Designing a nanobody against a TrmB domain protein

The target is the transcription regulator TrmB N-terminal domain-containing protein from a Chthoniobacterales bacterium.

Target sequence: MSPVIPPSLIEAARSGDVRGANLAVYIELHEWLDAEEYRTVTAWWIADRLKMSARRVYQALDKLHGCGYLAEGKKLGKARTFRLTAPRSRAVQVLECNGLHIS

Starting nanobody, the first template, numbered sequentially along its chain: QVQLVESGGGLVQPGGSLRLSCAASGSVDSIYAMGWYRQAPGEQRESVASMDIGGNTMYADSVKGRFTISRDNAKNTVALQMNSLKPEDTAVYYCHAYDGDEYTDNQYWGQGTQVTVSS

In silico complex, binder last:
């Protein structure tokens, strides 16, 4: 077993825009998601492990998606699906996370 | 509305095995994930294993490699195969189902089944 900290997790931890509960959720998601296939996310499992509400986990998923750390796929029934994104430059991540655009 | 019925608990020696089963009835098409929690006397309830409709499984670190969750969608049943049982696994095991509705957050619980691993 050779634990390697993914570059995307390092970037999120350094970003300043993904902190606290949102970062904790992102760390949990690295155990279950990859950058290739969209998969369902069990919010109640994450909420239980982090001692937060499922609502707060859903809010974290929305923030992480809006900041470009997750891509959202087609639903499986009512279940939302996600994958990790490829790493992006810090400048791009900051713009997406803050809702800024250049035009 | 979902009803959950557990079975399979009992008394077993350390190193033994048990298989828990949970059958769901009612509005079963709404179920997003099914799984198992456990609670020992004086302890907080803890997650043990879960399987969602996408087939993703999740396990507590304390049971990885020893417990296996499986699902029979035709019967709306989840099972927990518990191998290499330890006295620390002694608890009431609860079946849990969750419908995945972000707005209403509906959860369903069974009555629990006792698992006792004699020291």
């Amino acid at each position: 077993m050779s634990p390697v900290i993914p570059p995307s997790l390092i970037e999120a931890a350094r970003s300043g825009d993904v902190r606290g509960a949102n970062l904790a959720v992102y760390i949990e998601l690295h155990e279950w998601l990859d950058a290739e296939e969209y998969r369902t996310v069990t919010a109640w499992w994450i909420a239980d492990r982090l001692k937060m509400s499922a609502r707060r986990v859903y809010q974290a998923l929305d923030k992480l998606h809006g900041c470009g750390y997750l891509a959202e796929g087609k639903k499986l029934g009512k279940a939302r699906t996600f994958r990790l994104t490829a790493p992006r430059s810090r400048a791009v991540q900051v713009l997406e996370c803050n809702g800024l655009h250049i035009s | 509305q979902v009803q959950l019925v557990e079975s399979g608990g009992g008394l077993v020696q350390p190193g033994g095995s048990l298989r828990l089963s949970c059958a769901a009835s009612g509005s079963v098409d709404s179920i997003y994930a099914m799984g198992w929690y456990r609670q020992a006397p004086g302890e907080q309830r803890e997650s043990v294993a879960s399987m969602d409709i996408g087939g993703n499984t999740m396990y507590a670190d304390s049971v990885k490699g020893r417990f296996t969750i499986s699902r029979d969608n035709a019967k709306n049943t989840v099972a927990l195969q518990m191998n290499s049982l330890k006295p620390e696994d002694t608890a009431v095991y609860y079946c849990h189902a969750y419908d995945g509705d972000e707005y209403t957050d509906n959860q369903y619980w069974g009555q629990g089944t006792q698992v006792t691993v004699s020291s």

All structures and outcomes here are computed predictions rather than measurements.

In what direction, if any, would the binder mutations G54P and D105Y move binding? Downward, by prediction, so the template stays. Gly54 in CDR2 grazes target Thr40 and Leu76, while Asp105 in CDR3 hydrogen-bonds to target Trp44. The variant has no reliable pose; a stiffened loop or the loss of that bond could be responsible.

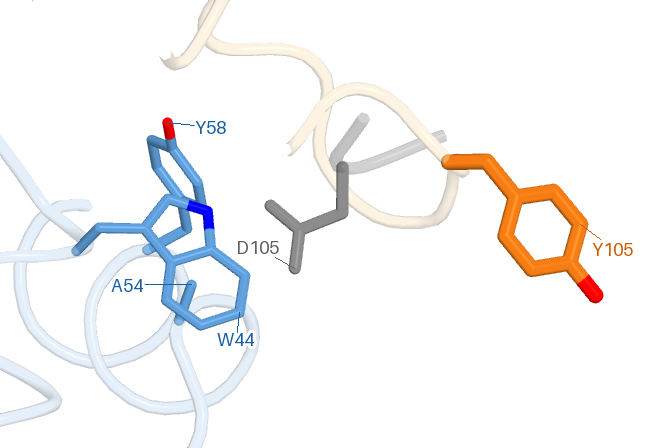
D105Y overlaid on the template's pose, with the old side chain gray, the new one orange, and target Trp44, Ala54 and Tyr58 blue. The close-ups each come from a single predicted structure, whose polar contacts are dashed; some don't hold up in repeat predictions, and the text doesn't count them.

Would skipping Y98M with Q107Y mean missing a better binder? No, predicted binding is about the same, and neither is kept. In CDR3, Met98 still lies against target Trp44 but loses the hydrogen bond to target Tyr58, and Tyr107 loosens its contact with that tryptophan. Binder Tyr32 picks up a bond to target Tyr58, perhaps compensating.

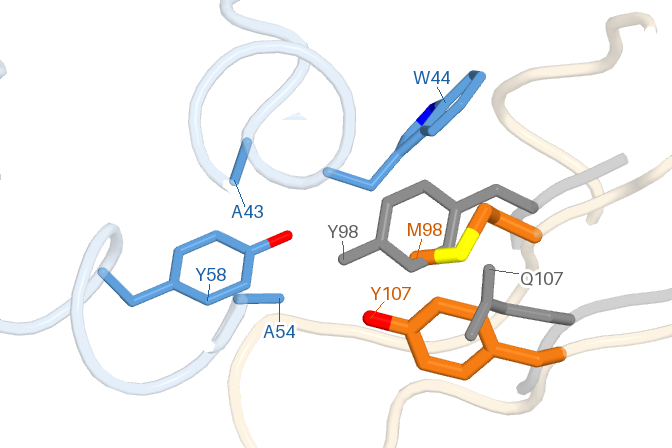
Y98M and Q107Y near target Trp44, Ala54 and Tyr58.

Suppose I53S and N56G were present in CDR2. Would the binder be poorer? No, it is predicted to be about as good, and the template stands. Ser53 gives up a faint contact with target Ala79, and Gly56 loses asparagine's hydrogen bonds to target Thr40. A new bond from binder Gln44 to target Lys51 may offset this.

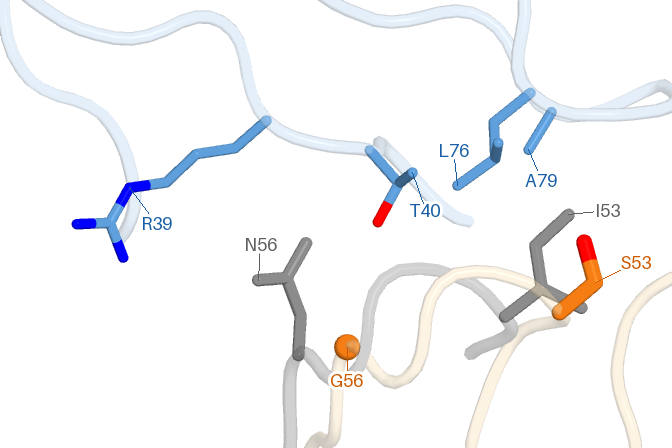
N56G and I53S near target Thr40, Leu76 and Ala79.

Imagine a variant differing from the template only by A33M and D101N. How would its affinity compare? It is predicted to be lower. Ala33 in CDR1 brushes target Thr42, and Asp101 in CDR3 brushes target Lys78. Methionine may be too large here, but no dependable pose emerges to show it.

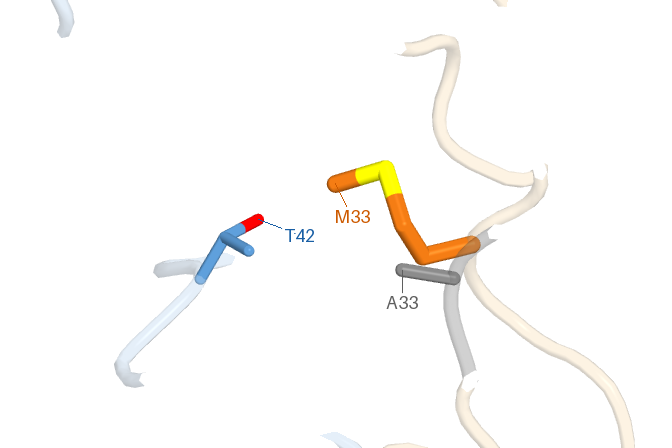
A33M beside target Thr42.

Does Y32L with D52S strengthen the binder's hold? No, modelled binding stays roughly where it was, and neither is adopted. Leu32 in CDR1 rests against target Lys78 and Ala79, losing tyrosine's bond to the target's Val41 backbone. Asp52 in CDR2 bonds to target Thr40 and Thr42; serine keeps the first bond, which may suffice in this template.

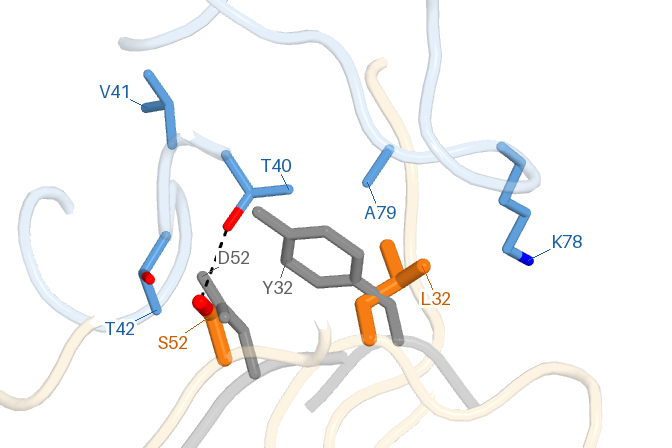
Y32L and D52S near target Thr40, Val41, Thr42, Lys78 and Ala79.

After G54T and G100S, does binding go down? Yes, it is predicted to, and the pose becomes uncertain. Binder Gly54 lies just within reach of target Thr40 and Leu76, as Gly100 in CDR3 does of target Tyr58 and Lys78. Either loop may need glycine's small size or backbone freedom.

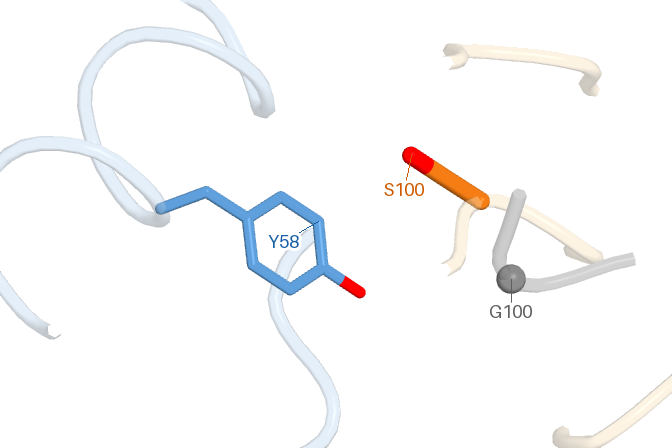
G100S beside target Tyr58.

Which way, if any, would D101Y and Y103S in CDR3 move binding? Upward, by prediction, and this variant becomes the template. Where Asp101 only grazes target Lys78, Tyr101 packs against both it and target Ala79. A ring plausibly suits lysine's hydrocarbon stem and alanine's methyl group. Binder position 103 has no lasting contact before or after, though its contribution cannot be separated.

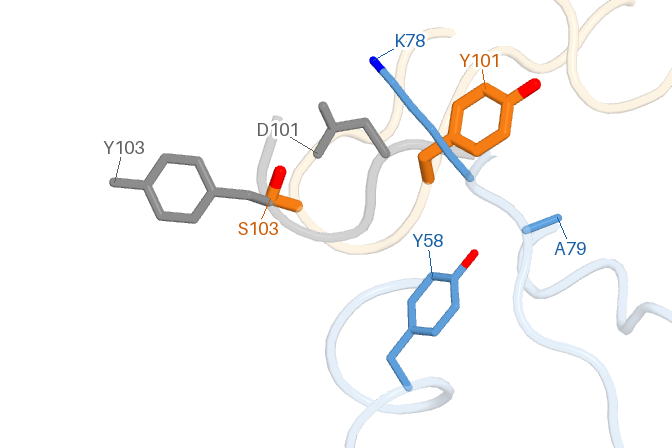
D101Y and Y103S with target Tyr58, Lys78 and Ala79.

Would leaving out D52Y with E102K cost us a better binder? No, predicted binding declines sharply, with no reliable pose. Tyrosine may crowd the spot where binder Asp52 bonds to target Thr40 and Thr42. In CDR3, lysine replaces Glu102's salt bridge to target Arg80 with a potentially repulsive charge.

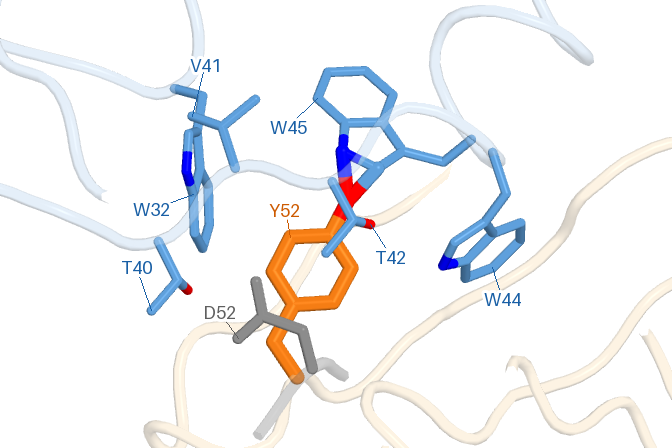
D52Y among target Thr40, Thr42, Trp44 and Trp45.

Suppose the binder carried M58P and E102Q. Would it be poorer? No, it is predicted to be better, and both join the template. Pro58 in CDR2 meets target Trp32, Thr42 and Trp45 as methionine did, and binder Asn56 gains contact with that threonine. Yet Gln102 loses glutamate's contacts with target Tyr58 and Arg80, and binder Asp52 and His96 lose hydrogen bonds. Proline may stiffen the loop usefully, but the contacts do not explain the gain.

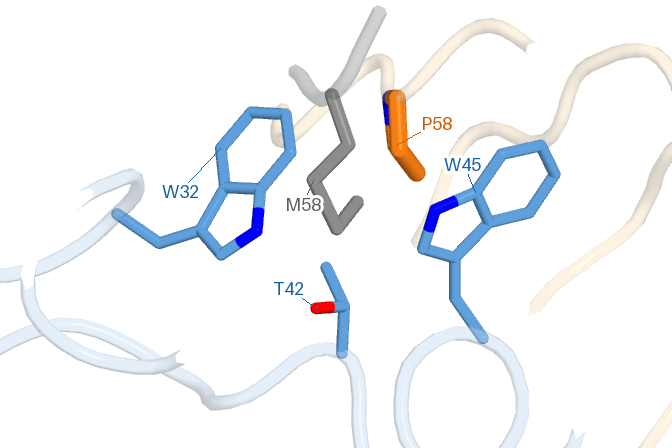
M58P against target Trp32, Thr42 and Trp45.

Picture the template with only Y98F and Y101H changed. How would affinity compare? It is expected to be lower. Binder Phe98 stays on target Trp44 and trades target Ala54 for Tyr58. Binder His101 reaches target Lys78 but no longer Ala79, so the smaller, more polar ring may cover this patch less well.

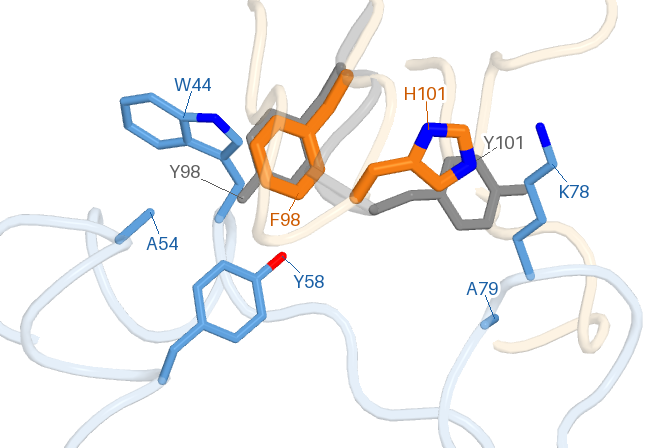
Y98F and Y101H near target Trp44, Tyr58, Lys78 and Ala79.

Do S50I, P58V, Y101W and T104Y tighten the binder's grip? No, computed binding is far weaker. In the template, Ser50 and Pro58 of CDR2 meet target Trp45, Tyr101 covers target Lys78 and Ala79, and Thr104 of CDR3 skims target Arg55. Added bulk may spoil the fit, but without a credible pose the cause stays open.

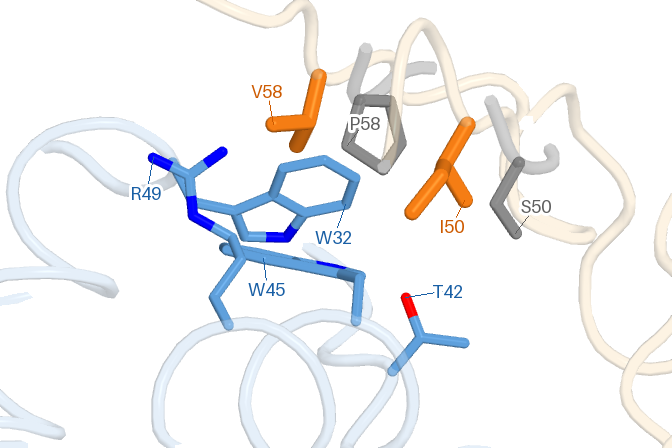
P58V and S50I near target Trp32, Thr42 and Trp45.

Does binding fall after N56I and Y101D? Yes, it is predicted to fall. Binder Ile56 exchanges hydrogen bonds to target Thr40 for packing against target Trp32 and Arg39, while binder Asp101 abandons the patch tyrosine covered. A new bond from binder Gln102 to target Arg80 apparently cannot compensate.

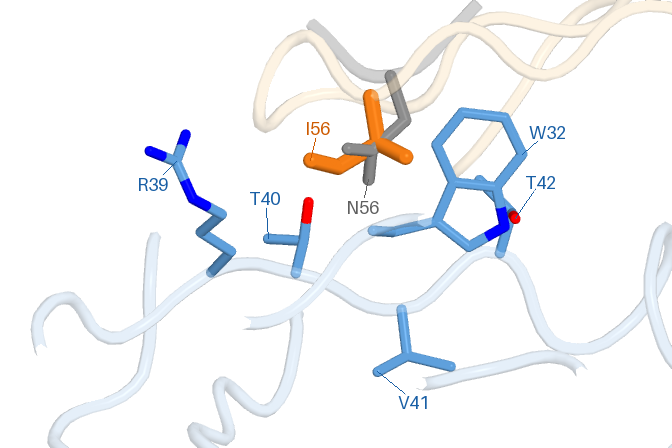
N56I near target Trp32, Arg39, Thr40 and Thr42.

In what direction, if any, would Y32N, Y98F, D105E and Q107H shift binding? Upward, by prediction, and all are carried forward. Binder Asn32 bonds to target Tyr58 instead of the Val41 backbone, and binder Phe98 stays on target Trp44 and Ala54. Binder Glu105, longer than aspartate, reaches that alanine's backbone with a hydrogen bond, while binder His107 meets the tryptophan where glutamine had lost contact. Fuller coverage of these helical residues may explain the joint gain.

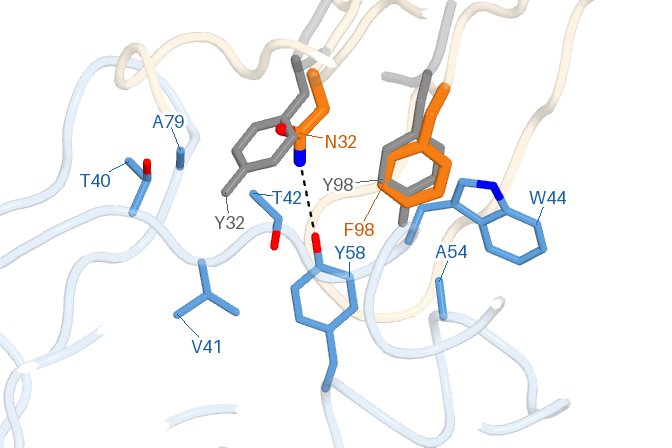
Y98F and Y32N near target Val41, Trp44, Ala54 and Tyr58.

Would dropping the variant with N56I, F98Y, Q102E and E105D mean missing a better binder? No, its predicted binding is far worse. Binder Ile56, Glu102 and Asp105 forfeit hydrogen bonds to target Thr40, to Asp62 and Arg80, and to Ala54, respectively. Target Tyr58 gains bonds from binder Tyr98 and Glu102 but loses the one from Asn32, apparently a poor exchange overall.

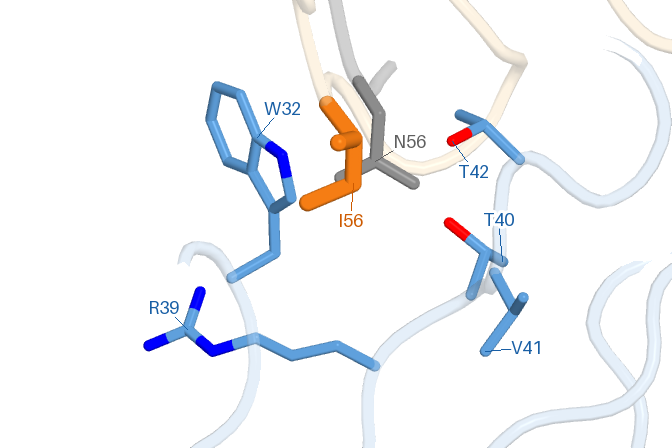
N56I with target Trp32, Arg39, Thr40 and Thr42.

Suppose G54S, P58A, F98K and S103T were present. Would the binder be poorer? Yes, far poorer by prediction, with no trustworthy pose. Alanine offers less surface than binder Pro58 to target Trp32 and Trp45, and lysine puts a charge where binder Phe98 covers target Trp44 and Ala54. Binder Gly54 and Ser103 make only glancing contacts, but any of the four changes could contribute.

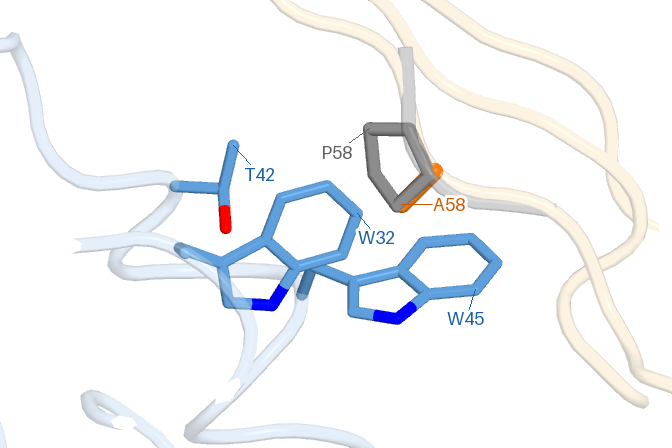
P58A overlaid on the template's pose, near target Trp32, Thr42 and Trp45.

Imagine changing only Y101D and Q102E. How would affinity compare with the template's? It is predicted to be much lower. Binder Asp101 loses the packing against target Lys78 and Ala79. Binder Glu102 forms a salt bridge with target Arg80 but loses glutamine's bond to target Asp62. A neutral amide can partner both of these opposite charges, whereas glutamate may repel the aspartate.

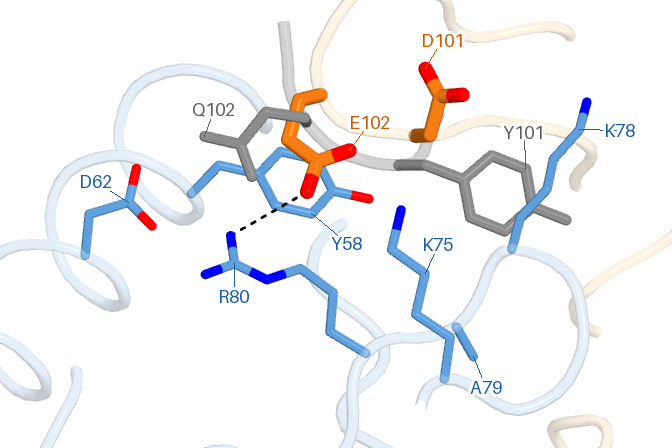
Q102E and Y101D near target Asp62, Lys78, Ala79 and Arg80.

Do D52N, N56P, P58E and G100D strengthen the binder's hold? No, modelled binding weakens greatly. The pose shifts: binder Asn52 and Pro56 leave target Thr40 for Trp45, binder Glu58 pairs with target Arg49, and binder Asp100 bonds to target Tyr58. The framework's Tyr37 loses its bonds to target Trp44 and Asp48, so the new contacts seem to cost an established network.

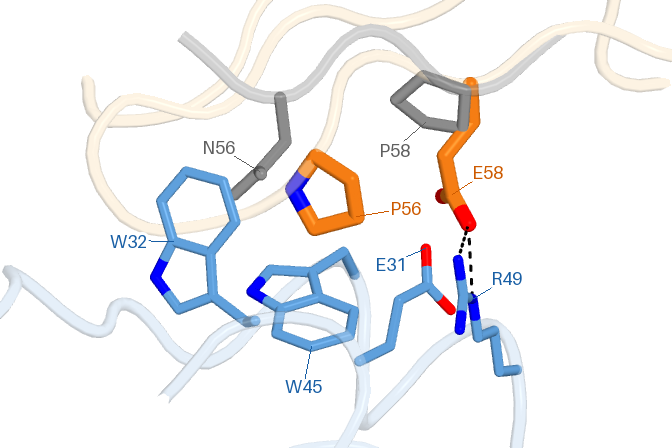
N56P and P58E near target Glu31, Trp32, Trp45 and Arg49, with the template overlaid on the variant's pose.

After D52S and Y101W, does binding go down? Yes, it is predicted to drop steeply, leaving no convincing pose. In the template, binder Asp52 bonds to target Thr40, and binder Tyr101 lies on target Lys78 and Ala79. Since an earlier variant tolerates Ser52, tryptophan's bulk is the likelier cause, though it is never tested alone.

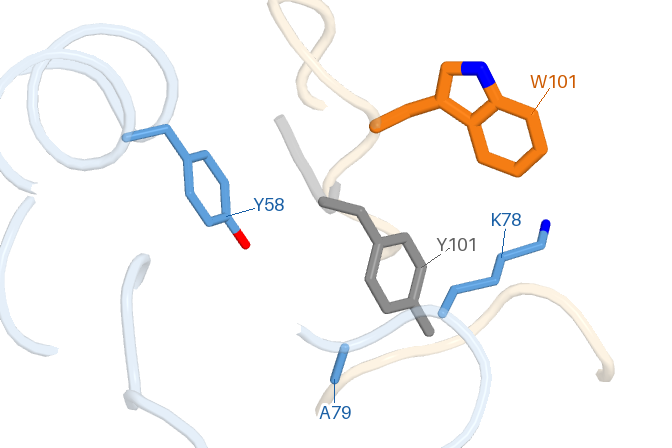
Y101W overlaid on the template's pose, near target Tyr58, Lys78 and Ala79.

Which way, if any, would I53F and G100A move binding? Far downward, by prediction. Binder Ile53 rests against target Ala79, and the backbone of binder Gly100 bonds to target Tyr58. Either larger side chain might disturb that fit, but the variant's pose is too uncertain to tell.

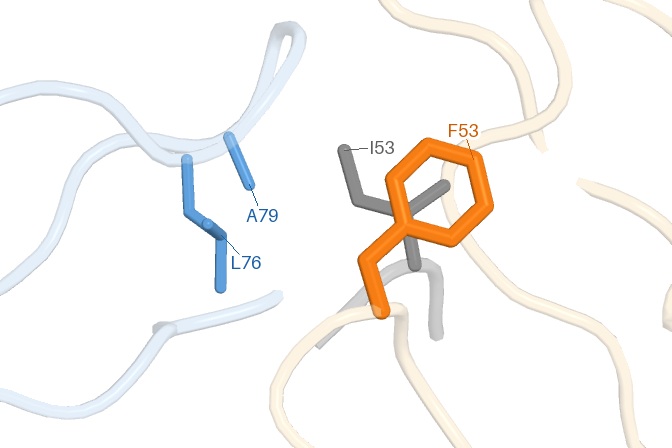
I53F near target Leu76 and Ala79.

The best design overall carries Y32N, M58P, Y98F, D101Y, E102Q, Y103S, D105E and Q107H. It is predicted to bind far better than the starting nanobody, with moderate confidence in its modelled interface.

Final sequence: QVQLVESGGGLVQPGGSLRLSCAASGSVDSINAMGWYRQAPGEQRESVASMDIGGNTPYADSVKGRFTISRDNAKNTVALQMNSLKPEDTAVYYCHAFDGYQSTENHYWGQGTQVTVSS

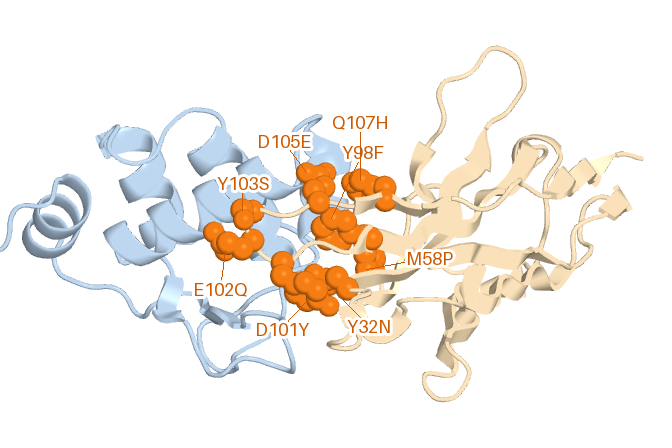
The final complex, with the target pale blue, the binder pale orange, and side chains that differ from the start as orange spheres.

The predictions favor a binder that covers the target's tryptophans: His96, Phe98 and His107 on target Trp44, small serines at 47 and 50 on target Trp45, and Pro58 across target Trp32 and Trp45. They also favor tyrosine at binder position 101 against target Lys78 and Ala79; every variant replacing it fares worse, though always alongside other mutations.

Around that packing, they favor polar binder side chains with hydrogen-bond partners: Asp52 and Asn56 with target Thr40, Asn32 with target Tyr58, Tyr37 with target Trp44 and Asp48, neutral Gln102 with target Asp62 and Arg80, and Glu105 with the target's Ala54 backbone. Judging from combined mutations, they disfavor replacing the binder's glycines at 54 and 100, adding bulk at 33, 50, 52 or 53, and placing charges at 58, 98, 101 or 102.